Designing an antibody Fv against TraD

The target is the conjugal transfer protein TraD, or possibly one domain of it. The site is mostly helical, running into a loop at the end of the chain, and it mixes hydrophobic side chains with charged ones.

Target sequence: MTQGHKREIHEKTILGGLIVKAGLKNADRAFLLGALIQASQIPVGTVEHDRLSALGTQAFRAEARARIKP

Starting Fv: VH: EVQLVESGGGLVQPGRSLRLSCTASGFTFSNYIMSWVRQAPGKGLEWVAEIQNFVDPYHTEYAESVKGRFTISRDDSKSIVYLQMNSLRTEDTALYYCTRLSVKLIGDSDQVAEYFDVWGKGTTVTVSS VL: DIQMTQSPSSVSASVGDRVTITCRASQSIGSYLNWYQQKPGKAPKLLIYAASTLQSGVPSRFSGSGSGTDFTLTISSLQPEDFASYFCQQFYSLTFTFGGGTKVEME

Backbone model:
Amino acid sequence: MTQGHKREIHEKTILGGLIVKAGLKNADRAFLLGALIQASQIPVGTVEHDRLSALGTQAFRAEARARIKP
Amino acid sequence: EVQLVESGGGLVQPGRSLRLSCTASGFTFSNYIMSWVRQAPGKGLEWVAEIQNFVDPYHTEYAESVKGRFTISRDDSKSIVYLQMNSLRTEDTALYYCTRLSVKLIGDSDQVAEYFDVWGKGTTVTVSS
Amino acid sequence: DIQMTQSPSSVSASVGDRVTITCRASQSIGSYLNWYQQKPGKAPKLLIYAASTLQSGVPSRFSGSGSGTDFTLTISSLQPEDFASYFCQQFYSLTFTFGGGTKVEME
């Protein structure tokens, strides 16, 4: 397995993890792709892009804090 | 310009209550976690409380020293965070800062950096007989 | 709660000196540590986050290092505006705690 192939698998695994974190692992694949296409049309620097980014970072924070259990 | 402005401090007797307010401007308030940090005269900094944004909505955390006596809340429509302080004690005497918590994803990991990147000037609470 | 112990509590130094301030956590906190500066009568200001990342607008003479339990803030060549108190703060646990502070004062 080449270095380029290993990096591609790692990148896909990270991105696939986002689908699971969003609660969409059992979602219809056409629906999922459509949602991502809509997201791709939101320009960086807009209020909506900032809102979605804040939602995502807060979700990462919430998950990180859940791992800090007694 | 990003700004936090605290108000509501004053002199109160032990056992009484006081409510602090913090008005935010210059940023999208609803996207941020807000906190209170206090500093007793001549002393160090003590984190008091935080309130999450609209996610899981408005989860709160408190320092042990204030748990059960203080309540943090927010009104996103007015861009205000509040600190309701009940059963005040002399050791609650401090300058109370409103702070904004910034959260940033670290590289490709699921880990986040968290830091207080905006502070107000503070409002003074003095609890004395 | 995670206890944060700073040392020294104060240091006397001159302009141009290299100043180091240490912070020790009561348990491993990875790199989940921030440094703040506070000048008299002013609110704290973030200098460094995640142990070693310099906040935008902070002069490059400030640097942070360490992980686990032992952390260091270094000022490579002290300037007149650097006489202030410095605080470390952990963000590893659900509750945040600050170190007791280090006052850097003119000799």

All structures and binding outcomes here come from computation, not measurement. Binder residues are marked HC (heavy chain) or LC (light chain), and unmarked residues belong to TraD. Numbering is sequential along each chain. Each variant is built on the running best and compared with it, and its substitutions are dropped unless stated otherwise.

HC Glu114, in CDR-H3, lies against Arg61 and forms a salt bridge with it. What does HC p.Glu114Asp do to binding?

Prediction: It impairs binding. The aspartate pairs with both Arg61 and Arg65, but HC Asn53 loses its packing with Gln58, as does HC Asp108 with Ile14. The shorter acid may reach the arginines at the expense of fit elsewhere.

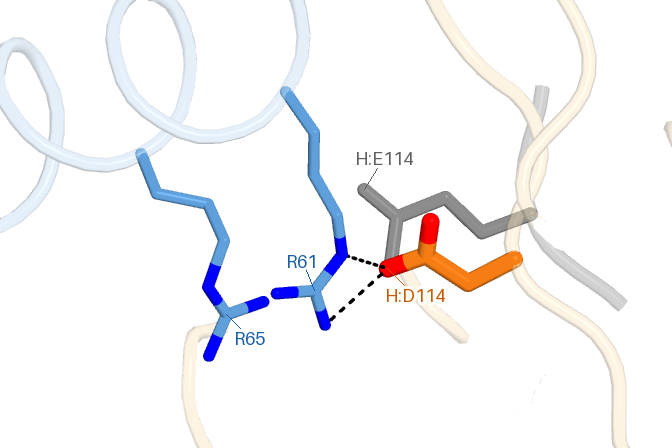
HC p.Glu114Asp beside Arg61 and Arg65, with the old side chain gray, the new one orange and target residues blue. In every panel, a dashed line is a polar contact in that particular model; a bond that most other predictions lack is treated as absent in the text.

In CDR-H1, HC Asn31 touches Ala54, while HC Ile33 rests on Gln58 and Arg61. What affinity change is expected for HC p.Asn31Trp + HC p.Ile33His?

Prediction: A decrease. The complex cannot be modelled reliably, so no contacts explain the loss. Either the bulky tryptophan or the more polar histidine could be responsible.

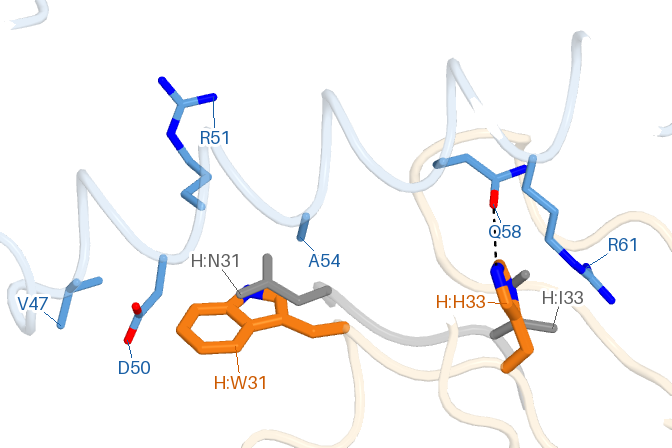
HC p.Asn31Trp + HC p.Ile33His near Arg51, Ala54, Gln58 and Arg61.

HC Gln111 in CDR-H3 grazes Arg67, and LC Gly30 in CDR-L1 has no lasting target contact. Should you expect HC p.Gln111Glu + LC p.Gly30Asp to leave binding intact, or change it?

Prediction: Leave it about the same. HC Glu111 forms a salt bridge with Arg67, while LC Asp30 finds no steady partner. The new charge pair may only repay the cost of displacing water.

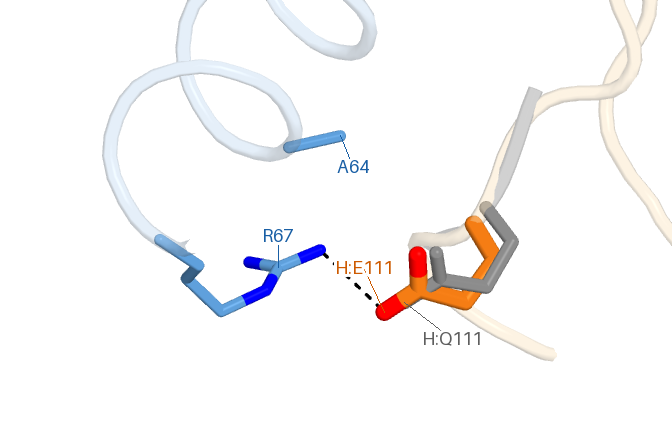
HC p.Gln111Glu with Ala64 and Arg67.

In CDR-H3, HC Leu105 leans on Phe60 and HC Asp108 on Ile14. How does HC p.Leu105Trp + HC p.Asp108Tyr affect binding?

Prediction: It impairs binding severely. No dependable bound structure emerges. Two large rings may overcrowd the loop, though their effects cannot be separated.

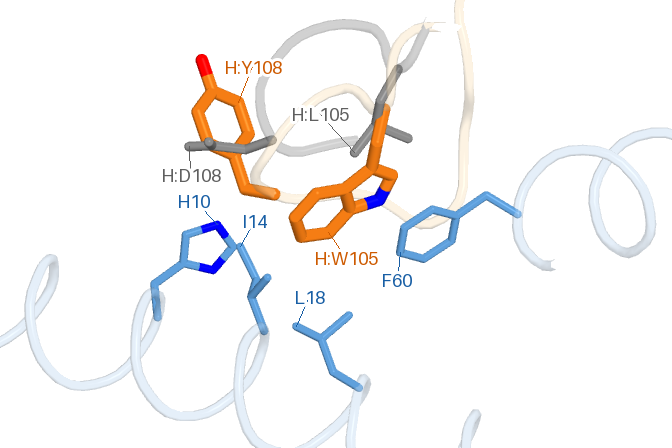
HC p.Leu105Trp + HC p.Asp108Tyr among His10, Ile14, Leu18 and Phe60.

HC Ile33 contacts Gln58 and Arg61, and HC Val112 in CDR-H3 contacts Phe60 and Arg61. What is the expected affinity change for HC p.Ile33Glu + HC p.Val112Asn?

Prediction: A large decrease. The binder's placement becomes uncertain. Arginine has a hydrocarbon stem as well as a charged tip, so making its nonpolar neighbors polar could cost more than an added acid returns.

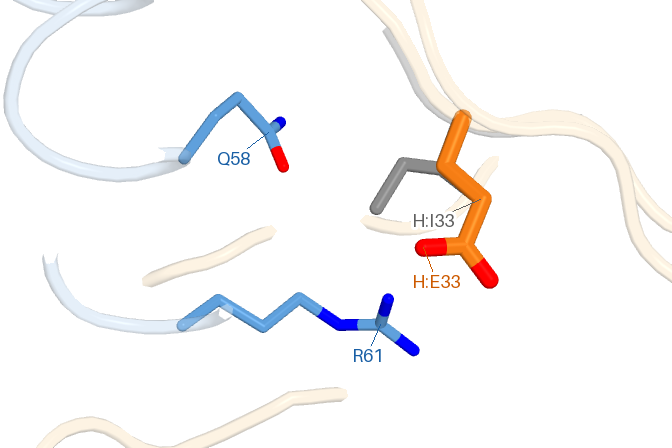
HC p.Ile33Glu laid onto the earlier design's pose, with Gln58 and Arg61.

HC Asp108 sits against Ile14. Would HC p.Asp108Trp leave binding as it is, or change it?

Prediction: Change it, for the better. The tryptophan spreads across Glu11, Ile14 and Leu15. A broad ring probably suits this largely hydrophobic patch better than a small acid that prefers water. This variant becomes the running best.

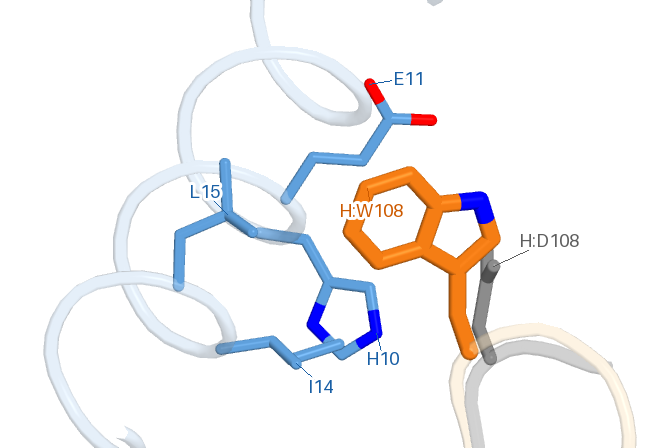
HC p.Asp108Trp with His10, Glu11, Ile14 and Leu15.

HC Asp110 in CDR-H3 pairs with Lys21 and touches Phe60, close to the like charge of Glu63. HC Ile33 meets Gln58 and Arg61. What does HC p.Ile33Tyr + HC p.Asp110Ile do to binding?

Prediction: It greatly weakens binding. There is no trustworthy model of the contacts. Losing the Lys21 salt bridge may outweigh any relief from repulsion, or the tyrosine may not fit.

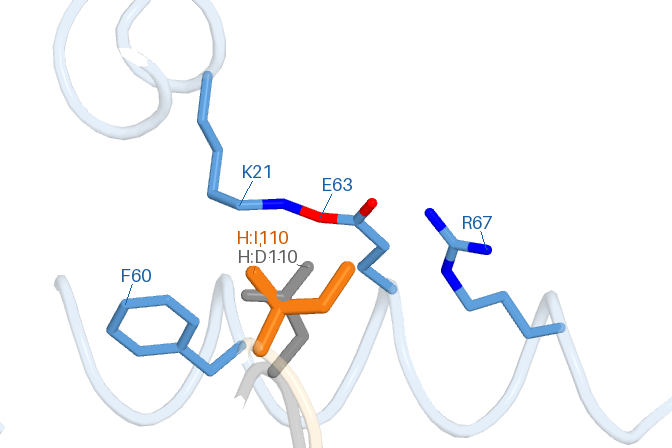
HC p.Asp110Ile near Lys21, Phe60, Glu63 and Arg67.

HC Val103 in CDR-H3 presses on Arg61, while LC Phe96 in CDR-L3 only brushes Arg61 and Arg65. How should affinity respond to HC p.Val103Met + LC p.Phe96Ser?

Prediction: It falls. The methionine reaches Gln58 as well as Arg61, and the HC Asn31 backbone gains a hydrogen bond to Gln58, but the serine makes no stable contact. These contacts do not explain the decline; perhaps the lost ring supported the binder's own loops.

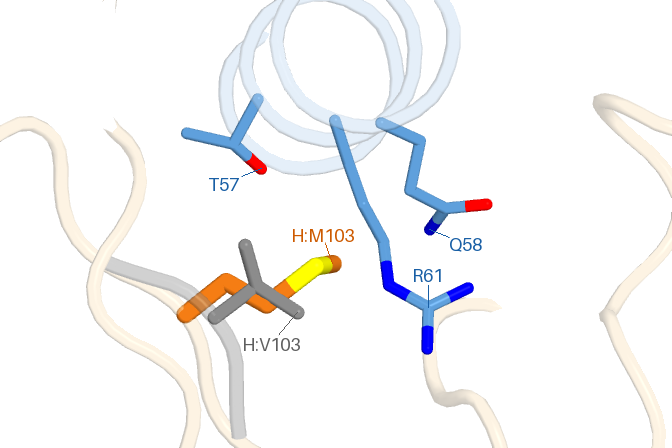
HC p.Val103Met beside Thr57, Gln58 and Arg61.

HC Leu105 rests against Phe60. Should you expect HC p.Leu105Asp to preserve binding, or alter it?

Prediction: Alter it, much for the worse. No bound arrangement is convincing. The likely cause is that a short, charged side chain cannot replace leucine's hydrophobic contact with the aromatic ring.

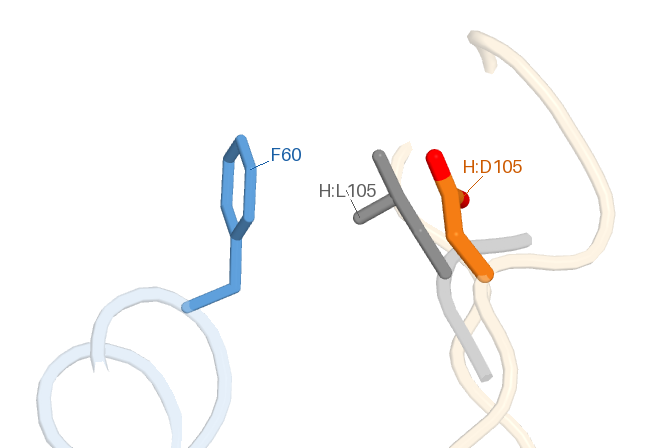
HC p.Leu105Asp laid onto the earlier design's pose, with Phe60.

HC Asn31 lies against Ala54. What affinity change is expected for HC p.Asn31Glu?

Prediction: A decrease. The glutamate instead meets Arg51 and forms a salt bridge. That pairing may not compensate for leaving Ala54 and bringing a charge into the interface.

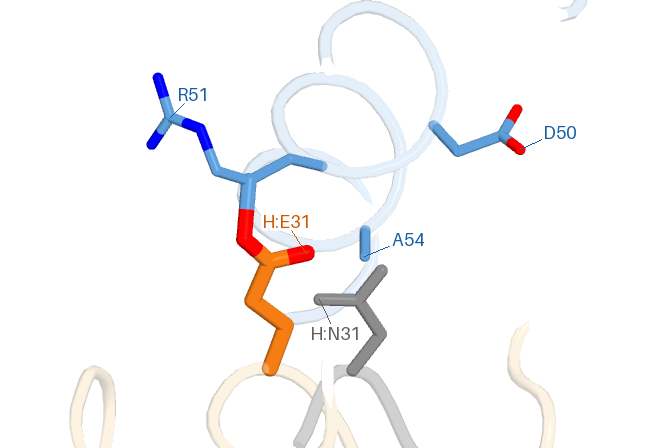
HC p.Asn31Glu with Asp50, Arg51 and Ala54.

HC Gln111 now skims Ala64. LC Leu94 in CDR-L3 lies against Arg65 and hydrogen bonds to it through the backbone. What does HC p.Gln111Glu + LC p.Leu94His do to binding?

Prediction: It enhances binding. HC Glu111 pairs with Arg67. The histidine keeps the earlier contacts, adds hydrogen bonds to the backbone of Arg65 and Ile68, and touches Pro70. A polar ring plausibly suits the backbone groups available where the helix ends, although this variant does not isolate its effect. Both substitutions are carried forward.

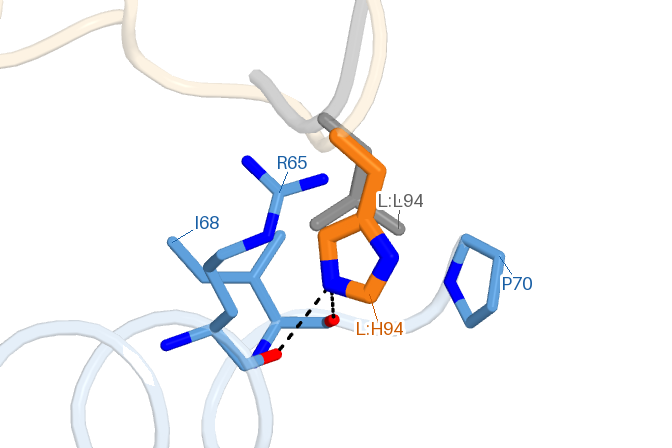
LC p.Leu94His beside Arg65, Ile68 and Pro70.

HC Glu114 pairs with Arg61, and LC His94 engages Arg65, Ile68 and Pro70. What should happen to affinity with HC p.Glu114Tyr + LC p.His94Gln?

Prediction: A steep drop. The binder cannot be placed with confidence. Removing a charge partner of Arg61, losing the histidine's fit, or both could account for it.

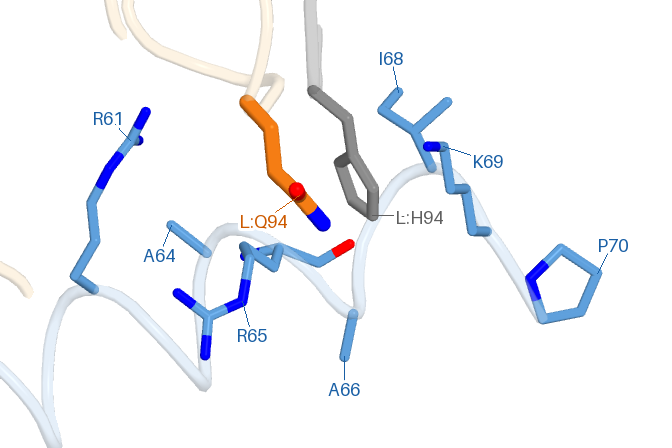
LC p.His94Gln near Arg61, Arg65, Ile68 and Pro70.

HC Asn53 in CDR-H2 now scarcely reaches Gln58, and HC Val112 sits on Phe60 and Arg61. Will HC p.Asn53Ser + HC p.Val112Leu leave binding intact, or change it?

Prediction: Change it, for the better. The serine hydrogen bonds to Gln58, as does the HC Asn31 backbone, and HC Phe54 settles against Ala54 and Gln58. The leucine keeps valine's partners. HC Val55 loses its Gln58 contact, and HC Glu111 its salt bridge. Serine may let CDR-H2 sit closer, while leucine may fill its space more fully. Both join the running best.

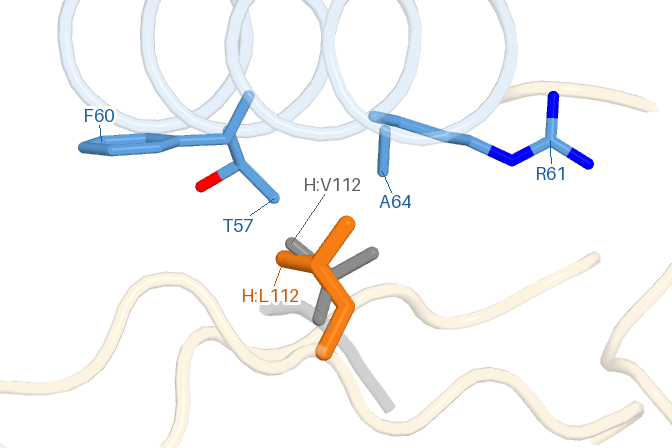
HC p.Val112Leu among Thr57, Phe60, Arg61 and Ala64.

HC Glu50 in CDR-H2 forms salt bridges with Arg61 and Arg65, while LC Ser93 in CDR-L3 grazes Arg65 and Ile68. How does HC p.Glu50Gln + LC p.Ser93Asn affect binding?

Prediction: It impairs binding sharply. The glutamine hardly reaches Arg61, and the asparagine rests on Ile68. HC Gln52 and HC Asp56 pick up Arg61 and Arg65 respectively, but the hydrogen bonds to Gln58 disappear and HC Phe54 leaves Ala54. Neutralizing an acid that served both arginines is a plausible cause, though it is not tested alone.

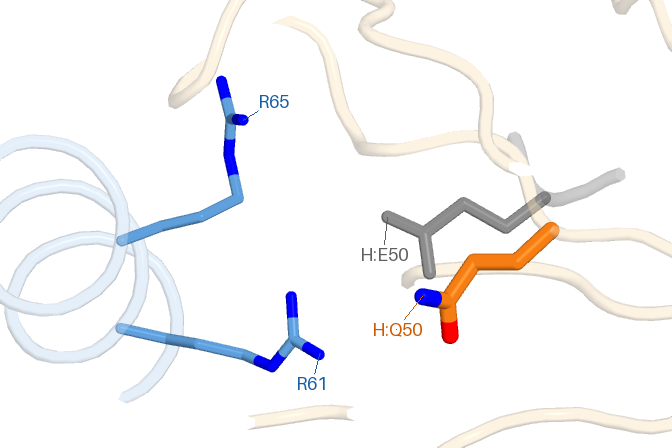
HC p.Glu50Gln with Arg61 and Arg65.

HC Asn31 touches Ala54 and bonds to Gln58 through its backbone, and HC Ile33 covers Gln58 and Arg61. What is the expected affinity change for HC p.Asn31Ser + HC p.Ile33Asn?

Prediction: A decrease. HC Ser31 and HC Thr28 meet Asp50, while HC Asn33 keeps only faint contact with Gln58 and Arg61. HC Phe54 trades Leu55 and Gln58 for Arg51, and HC Val103 loses Arg61. The contacts seem to slide along the helix, away from the center of the site.

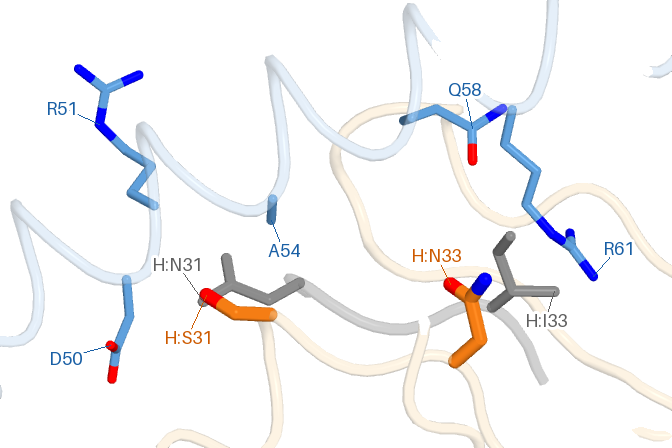
HC p.Asn31Ser + HC p.Ile33Asn near Asp50, Ala54, Gln58 and Arg61.

HC Leu112 contacts Phe60 and Arg61, and LC His94 contacts Arg65, Ile68 and Pro70. Should you expect HC p.Leu112Val + LC p.His94Glu to preserve binding, or change it?

Prediction: Change it, for the worse. Valine keeps the same partners, but the glutamate retains only packing against Arg65, and several contacts rearrange elsewhere. The lost hydrogen bonds may matter, since a charged glutamate cannot donate to backbone carbonyls, and the smaller valine may contribute too.

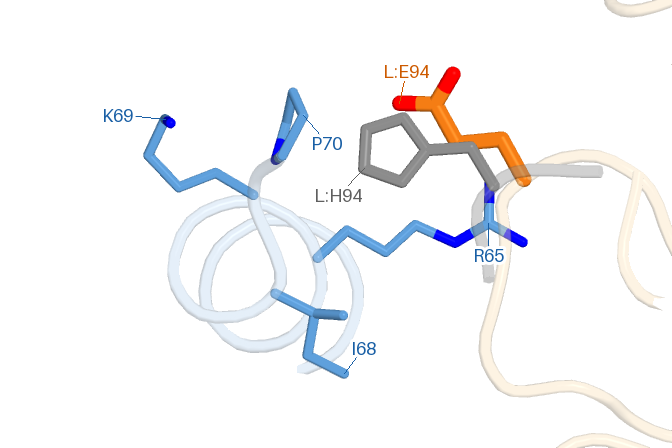
LC p.His94Glu beside Arg65, Ile68, Lys69 and Pro70.

HC Leu105 and HC Leu112 share Phe60, and the latter also touches Arg61. What does HC p.Leu105Phe + HC p.Leu112Val do to binding?

Prediction: It weakens binding. Both positions keep their partners and the phenylalanine adds Thr57, but HC Asp110 loses its Lys21 salt bridge along with its closeness to Glu63. Repacking around Phe60 may shift the loop unfavorably.

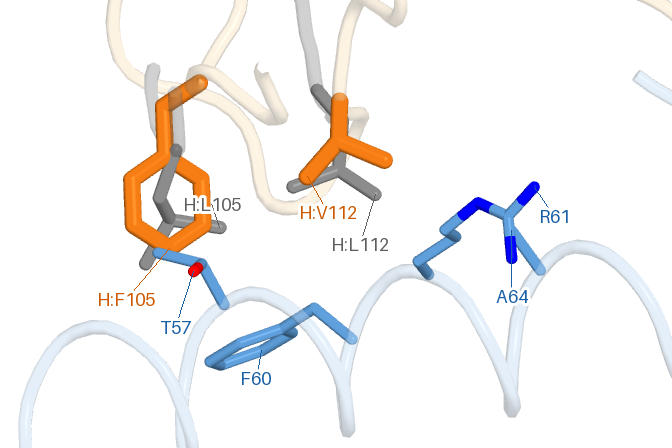
HC p.Leu105Phe + HC p.Leu112Val with Thr57, Phe60, Arg61 and Ala64.

HC Val103 now lies against Thr57 and Arg61. What affinity change is expected for HC p.Val103Ala?

Prediction: A decrease. Alanine loses Arg61 and only brushes Thr57. HC Trp108 gains hydrogen bonds to His10 and Glu11, and HC Leu112 reaches Thr57, but these apparently cannot replace the packing of valine's branched side chain.

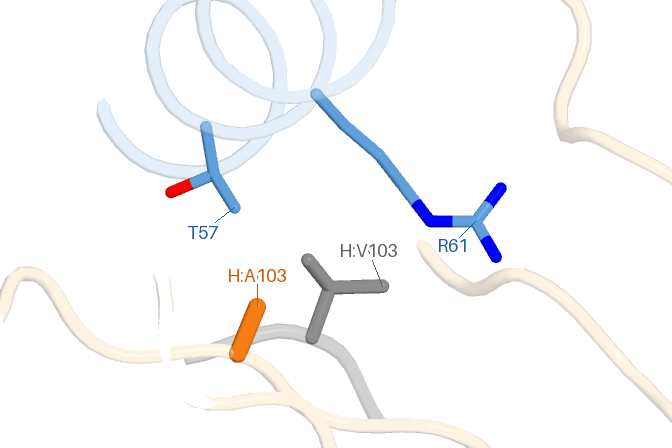
HC p.Val103Ala beside Thr57 and Arg61.

The best design overall carries HC p.Asn53Ser + HC p.Asp108Trp + HC p.Gln111Glu + HC p.Val112Leu + LC p.Leu94His. It is predicted to bind far better than the starting Fv, with moderate confidence in the modelled interface.

Final sequence: VH: EVQLVESGGGLVQPGRSLRLSCTASGFTFSNYIMSWVRQAPGKGLEWVAEIQSFVDPYHTEYAESVKGRFTISRDDSKSIVYLQMNSLRTEDTALYYCTRLSVKLIGWSDELAEYFDVWGKGTTVTVSS VL: DIQMTQSPSSVSASVGDRVTITCRASQSIGSYLNWYQQKPGKAPKLLIYAASTLQSGVPSRFSGSGSGTDFTLTISSLQPEDFASYFCQQFYSHTFTFGGGTKVEME

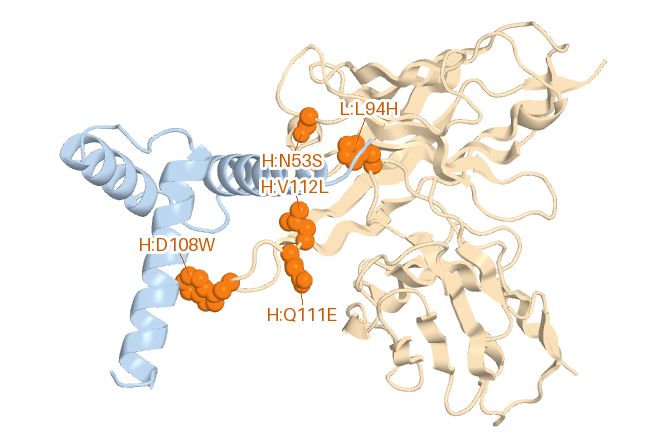
The final complex, with TraD pale blue, the binder pale orange and side chains that differ from the start as orange spheres.

The predictions favor a binder that surrounds Phe60 and the stem of Arg61 with medium-sized aliphatic side chains: HC Ile33, HC Val103, HC Leu105 and HC Leu112. Acids complete this core, with HC Glu50, HC Glu114 and the framework residue HC Glu61 meeting Arg61 or Arg65, and HC Asp110 meeting Lys21.

Around the core, the clearest preference is for tryptophan at HC position 108, over Ile14 and Leu15. The predictions also favor a small hydrogen-bonding residue at HC position 53, facing Gln58, and histidine at LC position 94, facing the end of the helix, although each comes with a second substitution.

They argue against putting an acid at HC position 105 or shortening HC Val103 or HC Glu114. Paired substitutions also suggest avoiding aromatic or polar replacements in the aliphatic core, and keeping the acids around it. An extra salt bridge at the edge of this site is not by itself a reason to expect tighter binding.